Engineer: The target is a bacterial thioredoxin-like fold domain-containing protein.

Target sequence: MKIELYRTILCPRCLLVSRALQKIVAHSPHLELETIEVATNLMRTRKAGIKTVPTIKIGNDVLTGLILTPRMIHRFIEKHLQDNDSGPT

Starting minibinder: PPPFLISILRNNIKQDKRFLRYLRRRRRRRRRRGGGDDEEDERMERIAERHIRIAERILAALLA

Analyst: Every structure and binding outcome here is a computed prediction, not an experimental measurement.

Engineer: What does p.Phe4Leu/p.Ile8Phe do in the binder's first helix?

Analyst: It is predicted to diminish binding. Phe4 lies against the target's Leu42, Thr45 and Arg46, whereas leucine keeps only Arg46. At position 8, phenylalanine retains target Val38 and trades Lys51 for Thr8, Leu42 and Val53. Moving the ring along the helix seems a poor exchange, though neither substitution can be blamed individually.

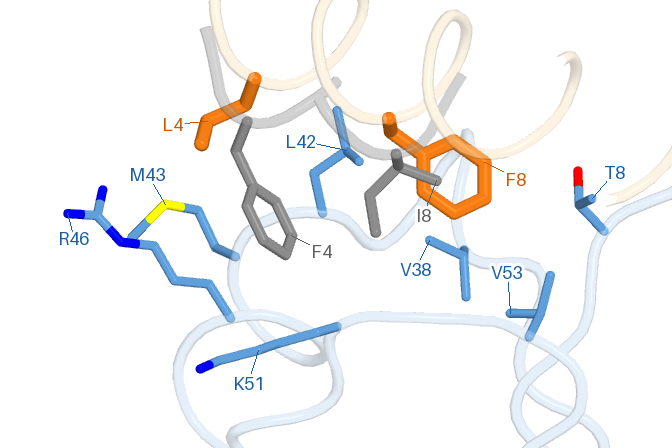
The binder's p.Phe4Leu/p.Ile8Phe near target Val38, Leu42 and Arg46, with old side chains gray, new ones orange and target residues blue. Dashes in these pictures mark polar contacts in a single prediction; the text goes by what most predictions agree on, which may be fewer bonds.

Engineer: And p.Phe4His alone?

Analyst: That is a predicted loss. Histidine keeps target Arg46 and hydrogen-bonds to the backbone of Ile50, but leaves Leu42 and Thr45. The new bond apparently cannot replace the nonpolar packing.

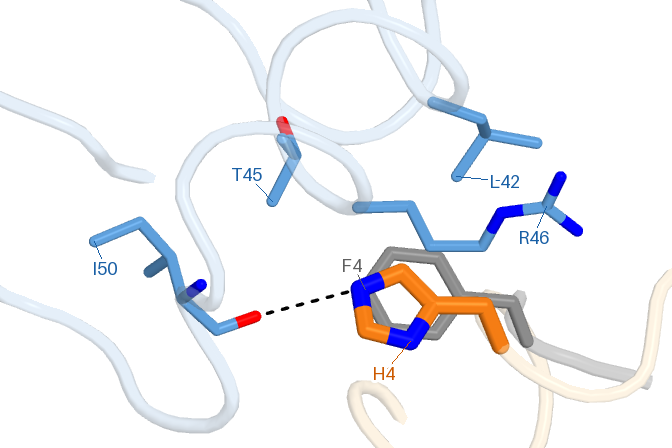
The binder's p.Phe4His beside target Leu42, Thr45, Arg46 and Ile50.

Engineer: Further along that helix, what about p.Phe19His?

Analyst: It is predicted to be very harmful. Phe19 spans the target's Pro12, Arg13 and Ile67, while histidine holds only Arg13. Contacts from the binder's second helix weaken too, suggesting that a smaller, more polar ring unsettles the wider interface.

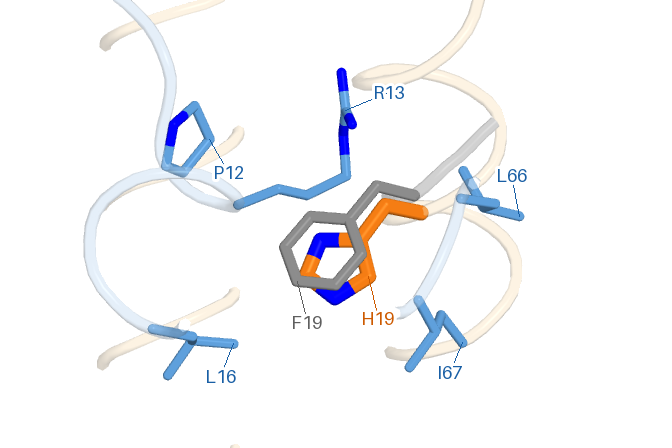
The binder's p.Phe19His near target Pro12, Arg13 and Ile67.

Engineer: How does p.Ile8Val fare?

Analyst: Predicted binding is essentially unchanged. The shorter valine still meets target Val38 but no longer reaches Lys51, so that contact looks dispensable. The starting design remains the baseline.

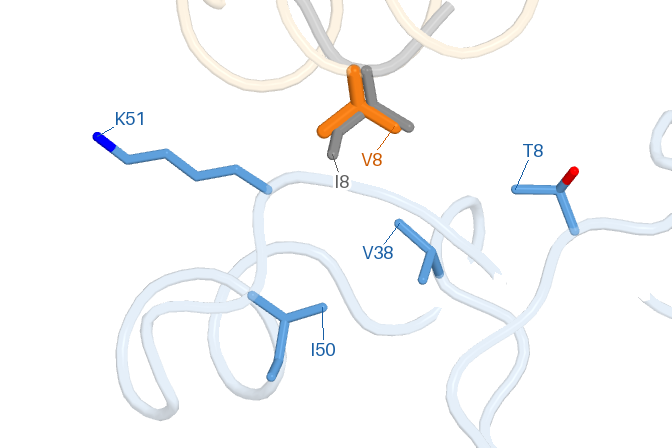
The binder's p.Ile8Val near target Val38 and Lys51.

Engineer: What happens with p.Phe4Trp?

Analyst: A large loss is predicted. The variant has no reliable bound arrangement, so its contacts cannot be interpreted. Tryptophan may be too bulky for the spot phenylalanine occupies by target Leu42, Thr45 and Arg46, but that is conjecture.

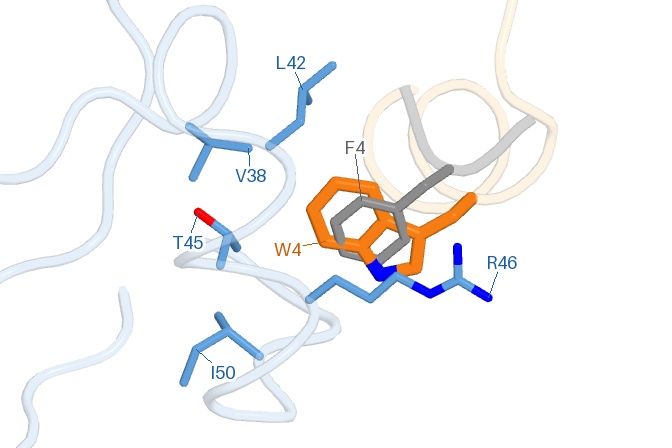
The binder's p.Phe4Trp with target Leu42, Thr45 and Arg46.

Engineer: And p.Ala48Thr, in the second helix?

Analyst: It is predicted to be harmful. Alanine only grazes target Pro12, and threonine settles against it, but the binder's neighboring Ile47 loses both Pro12 and Leu15. The branched side chain may displace a more useful contact.

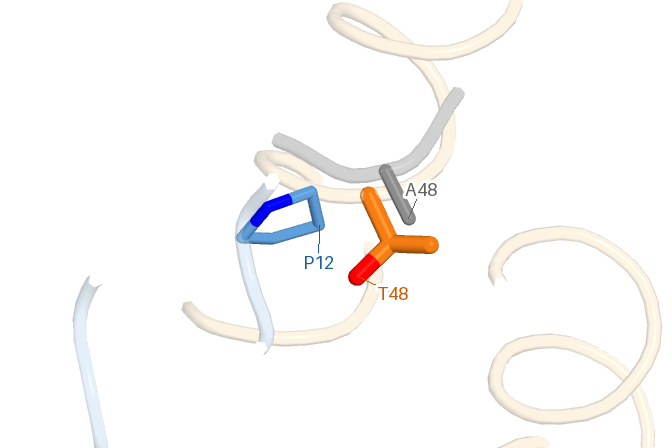
The binder's p.Ala48Thr beside target Pro12.

Engineer: What comes of p.Ile8Leu/p.Glu40Met, one in each helix?

Analyst: The pair is predicted to boost binding and becomes the baseline. Leucine keeps isoleucine's contacts with target Val38 and Lys51, and binder Asn11 gains a hydrogen bond to the Lys51 backbone. Methionine gives up glutamate's salt bridge to target Arg19 and hardly touches it. Both new residues are comfortable in helices, which may help, but their contributions cannot be separated.

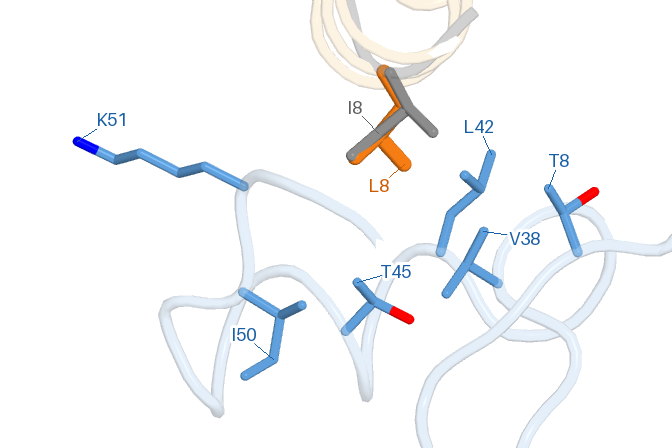
The p.Ile8Leu substitution in the binder, near target Val38 and Lys51.

Engineer: On that baseline, what about p.Phe4His/p.Gln15Lys?

Analyst: Predicted binding falls sharply. Histidine again keeps target Arg46 while losing Leu42 and Thr45. Lysine preserves glutamine's contact with target Leu66 and also meets Arg13, bringing positive charges together. That could compound the loss of the phenyl ring, although the lysine is never seen alone.

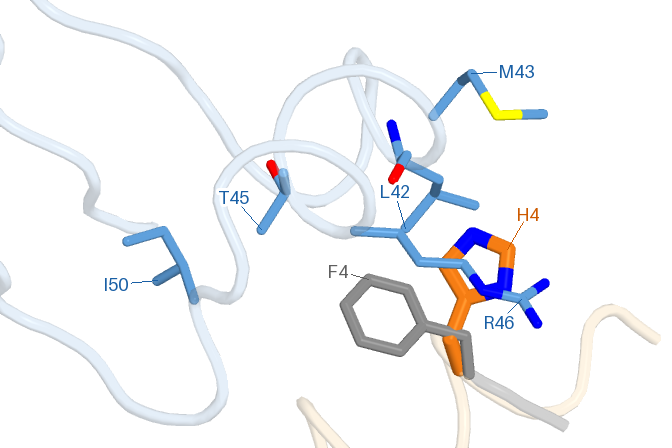
The p.Phe4His substitution in the binder, near target Leu42, Thr45 and Arg46.

Engineer: What does p.Phe19Tyr do?

Analyst: It is predicted to be helpful and joins the baseline. Tyrosine retains the target's Pro12, Arg13 and Ile67, and binder His51 gains a hydrogen bond to the backbone of target Ile9. Unlike histidine, tyrosine preserves the six-membered ring, which probably matters. The contacts show no direct role for its hydroxyl.

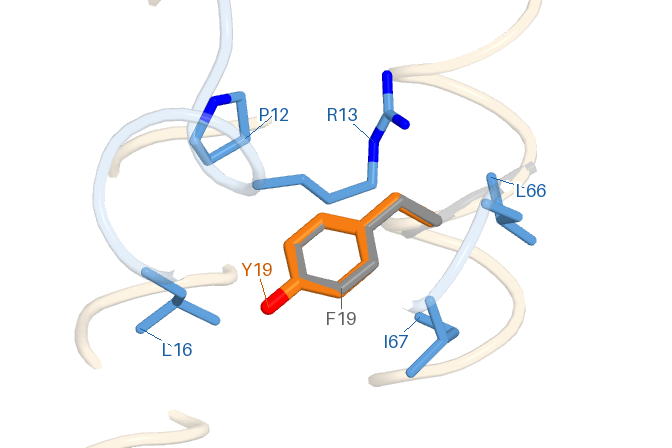
The binder's p.Phe19Tyr near target Pro12, Arg13 and Ile67.

Engineer: How about p.Phe4Gln?

Analyst: This variant is predicted to diminish binding. Glutamine merely brushes target Leu42 and Arg46 and loses Thr45. Nearby, binder Leu5 leaves target Leu42 and binder Leu8 leaves Lys51. A flexible, polar side chain seems unable to hold this end of the helix in place.

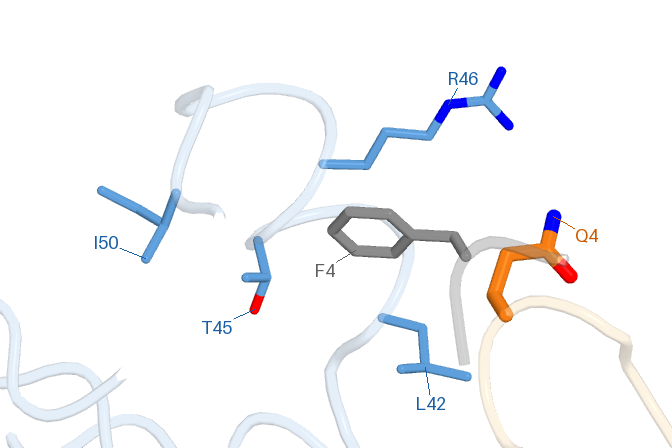
The binder's p.Phe4Gln beside target Leu42, Thr45 and Arg46.

Engineer: And p.Asn11Asp, in the first helix?

Analyst: That brings a predicted gain and is carried forward. Asparagine hydrogen-bonds to target Thr52 and the Lys51 backbone. Aspartate drops the backbone bond, keeps the one to Thr52 and also rests against that residue. Its negative charge may suit the neighborhood of Lys51, though no salt bridge appears. The gain comes despite binder Gln15 leaving target Leu66 and binder Asp16 losing its salt bridge to Arg13.

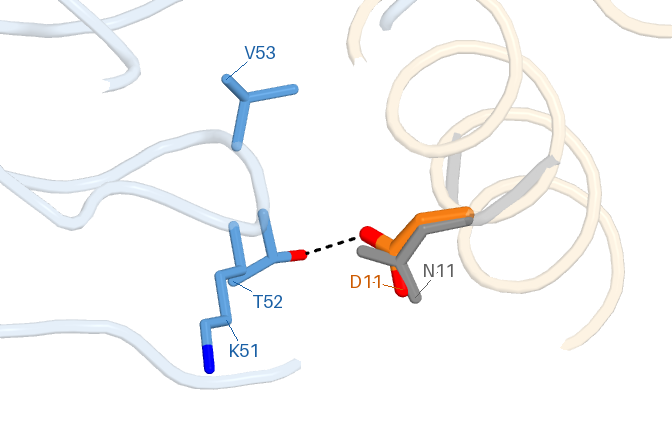
The binder's p.Asn11Asp near target Lys51, Thr52 and Val53.

Engineer: What is the outcome of p.Leu5Met/p.Asn12Asp?

Analyst: The pair is predicted to be strongly harmful. Methionine meets target Leu42 just as leucine does. Aspartate, however, loses asparagine's hydrogen bond to the backbone of target Leu10 and makes only glancing contacts. An amide can donate a hydrogen bond and a carboxylate cannot, so position 12 is the likelier cause, though it is not isolated.

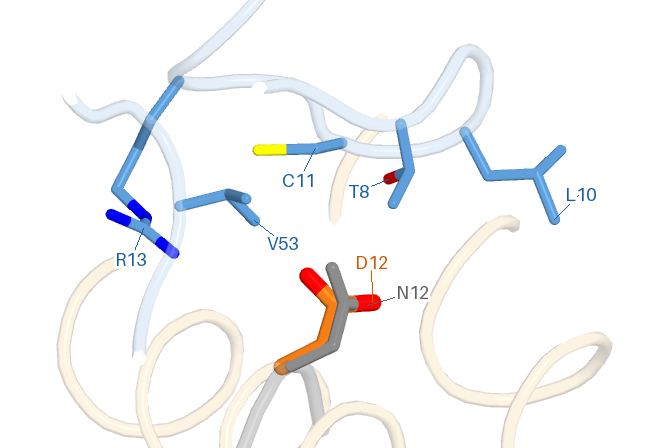
The p.Asn12Asp substitution in the binder, near target Leu10, Cys11 and Arg13.

Engineer: And p.Phe4His/p.His51Met?

Analyst: A steep loss is predicted. His4 hydrogen-bonds to target Arg46 but lacks phenylalanine's packing. In the second helix, methionine keeps histidine's contacts with target Leu10, Cys11 and Pro12 and adds Leu15, but forfeits the hydrogen bond to the Cys11 backbone. That bond may matter, although histidine at position 4 is already unfavorable by itself.

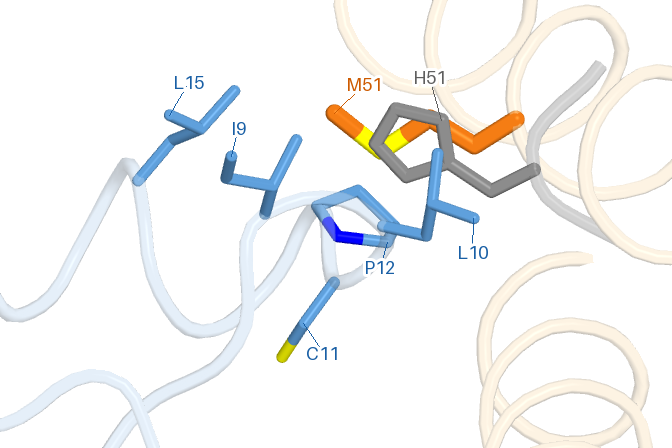
The p.His51Met substitution in the binder, near target Leu10, Cys11, Pro12 and Leu15.

Engineer: What about p.Ile54Met, further along the second helix?

Analyst: It is predicted to be harmless, with no real benefit, so the baseline keeps isoleucine. Both side chains lie against target Leu10, which seems to accept either nonpolar shape.

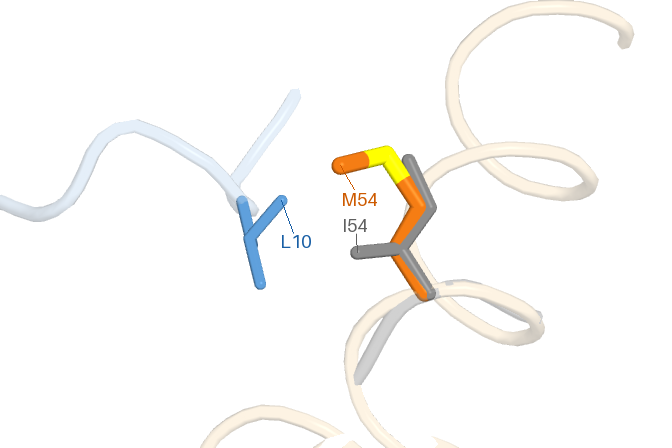
The binder's p.Ile54Met beside target Leu10.

Engineer: How does p.Asp16Ala fare, in the first helix?

Analyst: Predicted binding stays about level, and the substitution is not adopted. In this baseline, aspartate only skims target Leu10, Cys11 and Pro12, and alanine makes no lasting contact. There seems to be little to lose here.

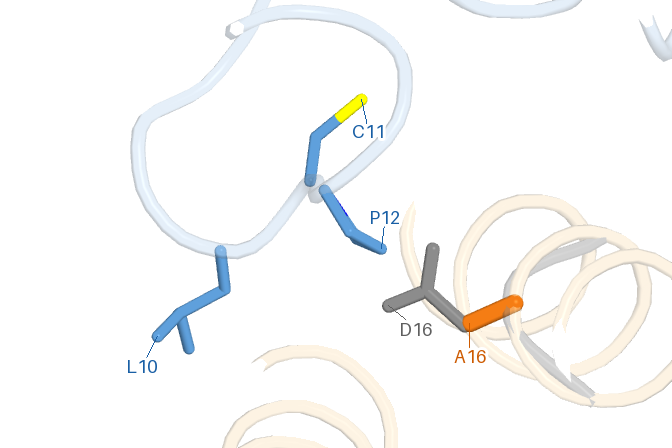
The binder's p.Asp16Ala near target Leu10, Cys11 and Pro12.

Engineer: And the combination p.Asp16Ala/p.Tyr19His?

Analyst: It is predicted to diminish binding greatly, and the binder's placement is too uncertain to describe new contacts. Since the alanine alone is neutral, the likely cause is replacing the tyrosine that covers target Pro12, Arg13 and Ile67. That agrees with the earlier histidine at this position.

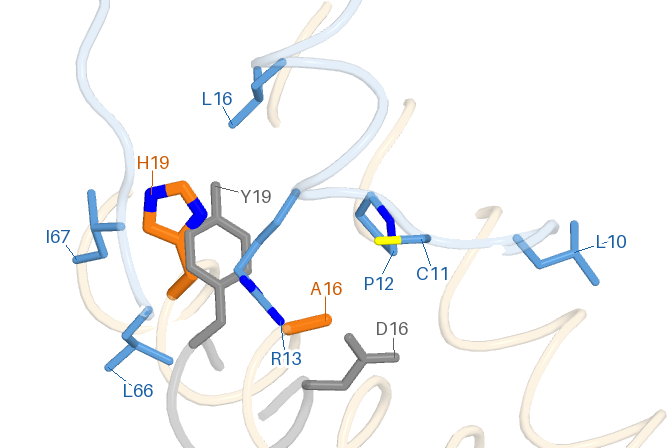
The binder's p.Asp16Ala/p.Tyr19His with target Pro12, Arg13 and Ile67.

Engineer: What does p.Phe4Leu/p.Ala55Ile do?

Analyst: It gives a large predicted loss. Leucine again holds only target Arg46. In the second helix, Ala55 grazes target Leu10, yet the larger isoleucine finds no steady partner. Binder Asn12 and His51 lose their hydrogen bonds to the backbone of target Leu10 and Cys11, and binder Ile54 leaves Leu10. The grip on that loop appears to slip, and either substitution could contribute.

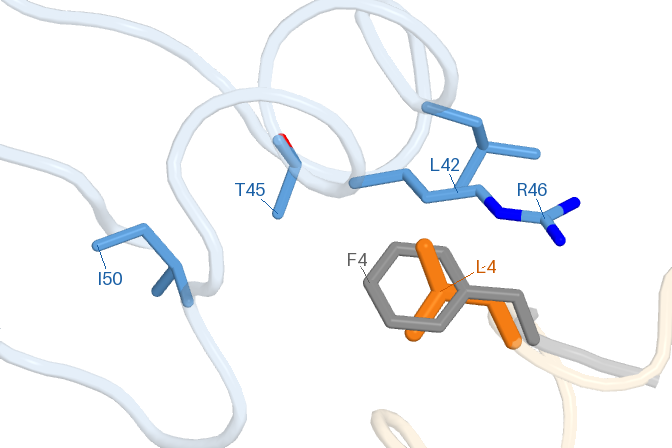
The p.Phe4Leu substitution in the binder, near target Leu42, Thr45 and Arg46.

Engineer: And p.Phe4Met/p.Ile54Pro?

Analyst: This is predicted to be severely harmful. Methionine keeps target Thr45 and Arg46 but misses Leu42. Proline scarcely reaches target Leu10, where isoleucine sits snugly, and without a backbone amide hydrogen it may distort the helix. Binder His51 also loses its packing against target Cys11. Both substitutions are plausible causes.

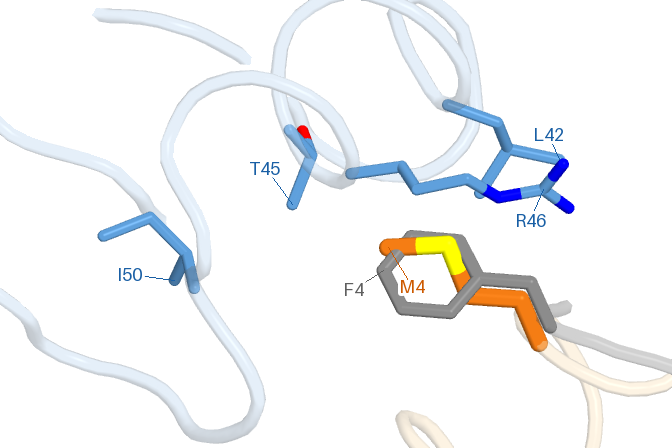
The p.Phe4Met substitution in the binder, near target Leu42, Thr45 and Arg46.

Engineer: Which design comes out best overall?

Analyst: The one carrying p.Ile8Leu/p.Asn11Asp/p.Phe19Tyr/p.Glu40Met. It is predicted to bind far better than the starting design, with a confidently modelled interface.

Final sequence: PPPFLISLLRDNIKQDKRYLRYLRRRRRRRRRRGGGDDEMDERMERIAERHIRIAERILAALLA

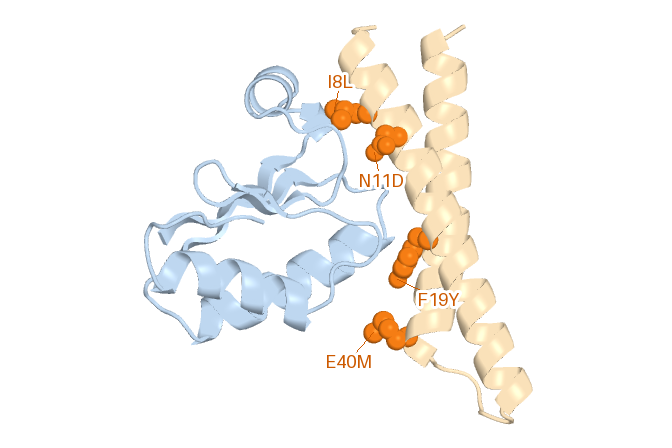
The whole final complex, with the target pale blue, the binder pale orange and side chains that differ from the start as orange spheres.

Engineer: So what does this target want from a binder?

Analyst: The predictions favor two aromatic anchors on the first helix. One is phenylalanine at position 4, against target Leu42, Thr45 and Arg46, where every variant with a replacement fares worse. The other is position 19, against target Pro12, Arg13 and Ile67, where tyrosine is preferred to phenylalanine. Between them, the predictions favor an aliphatic residue at 8 on target Val38, and aspartate at 11 beside Thr52.

The target's Leu10 and Cys11 offer backbone hydrogen bonds to binder Asn12 and His51. Both look worth keeping, though that evidence comes from paired substitutions. Nonpolar side chains at binder positions 5, 44, 47 and 54 cover target Leu42, Leu16, Leu15 and Leu10, respectively, while binder Arg18 and Tyr22 rest on target Leu66 and Ile67. The starting salt bridges from binder positions 16 and 40 appear dispensable.

The predictions argue against histidine at either anchor, tryptophan or glutamine at 4, and threonine at 48. Less certainly, they also disfavor lysine at 15, aspartate at 12, proline at 54 and extra bulk at 55.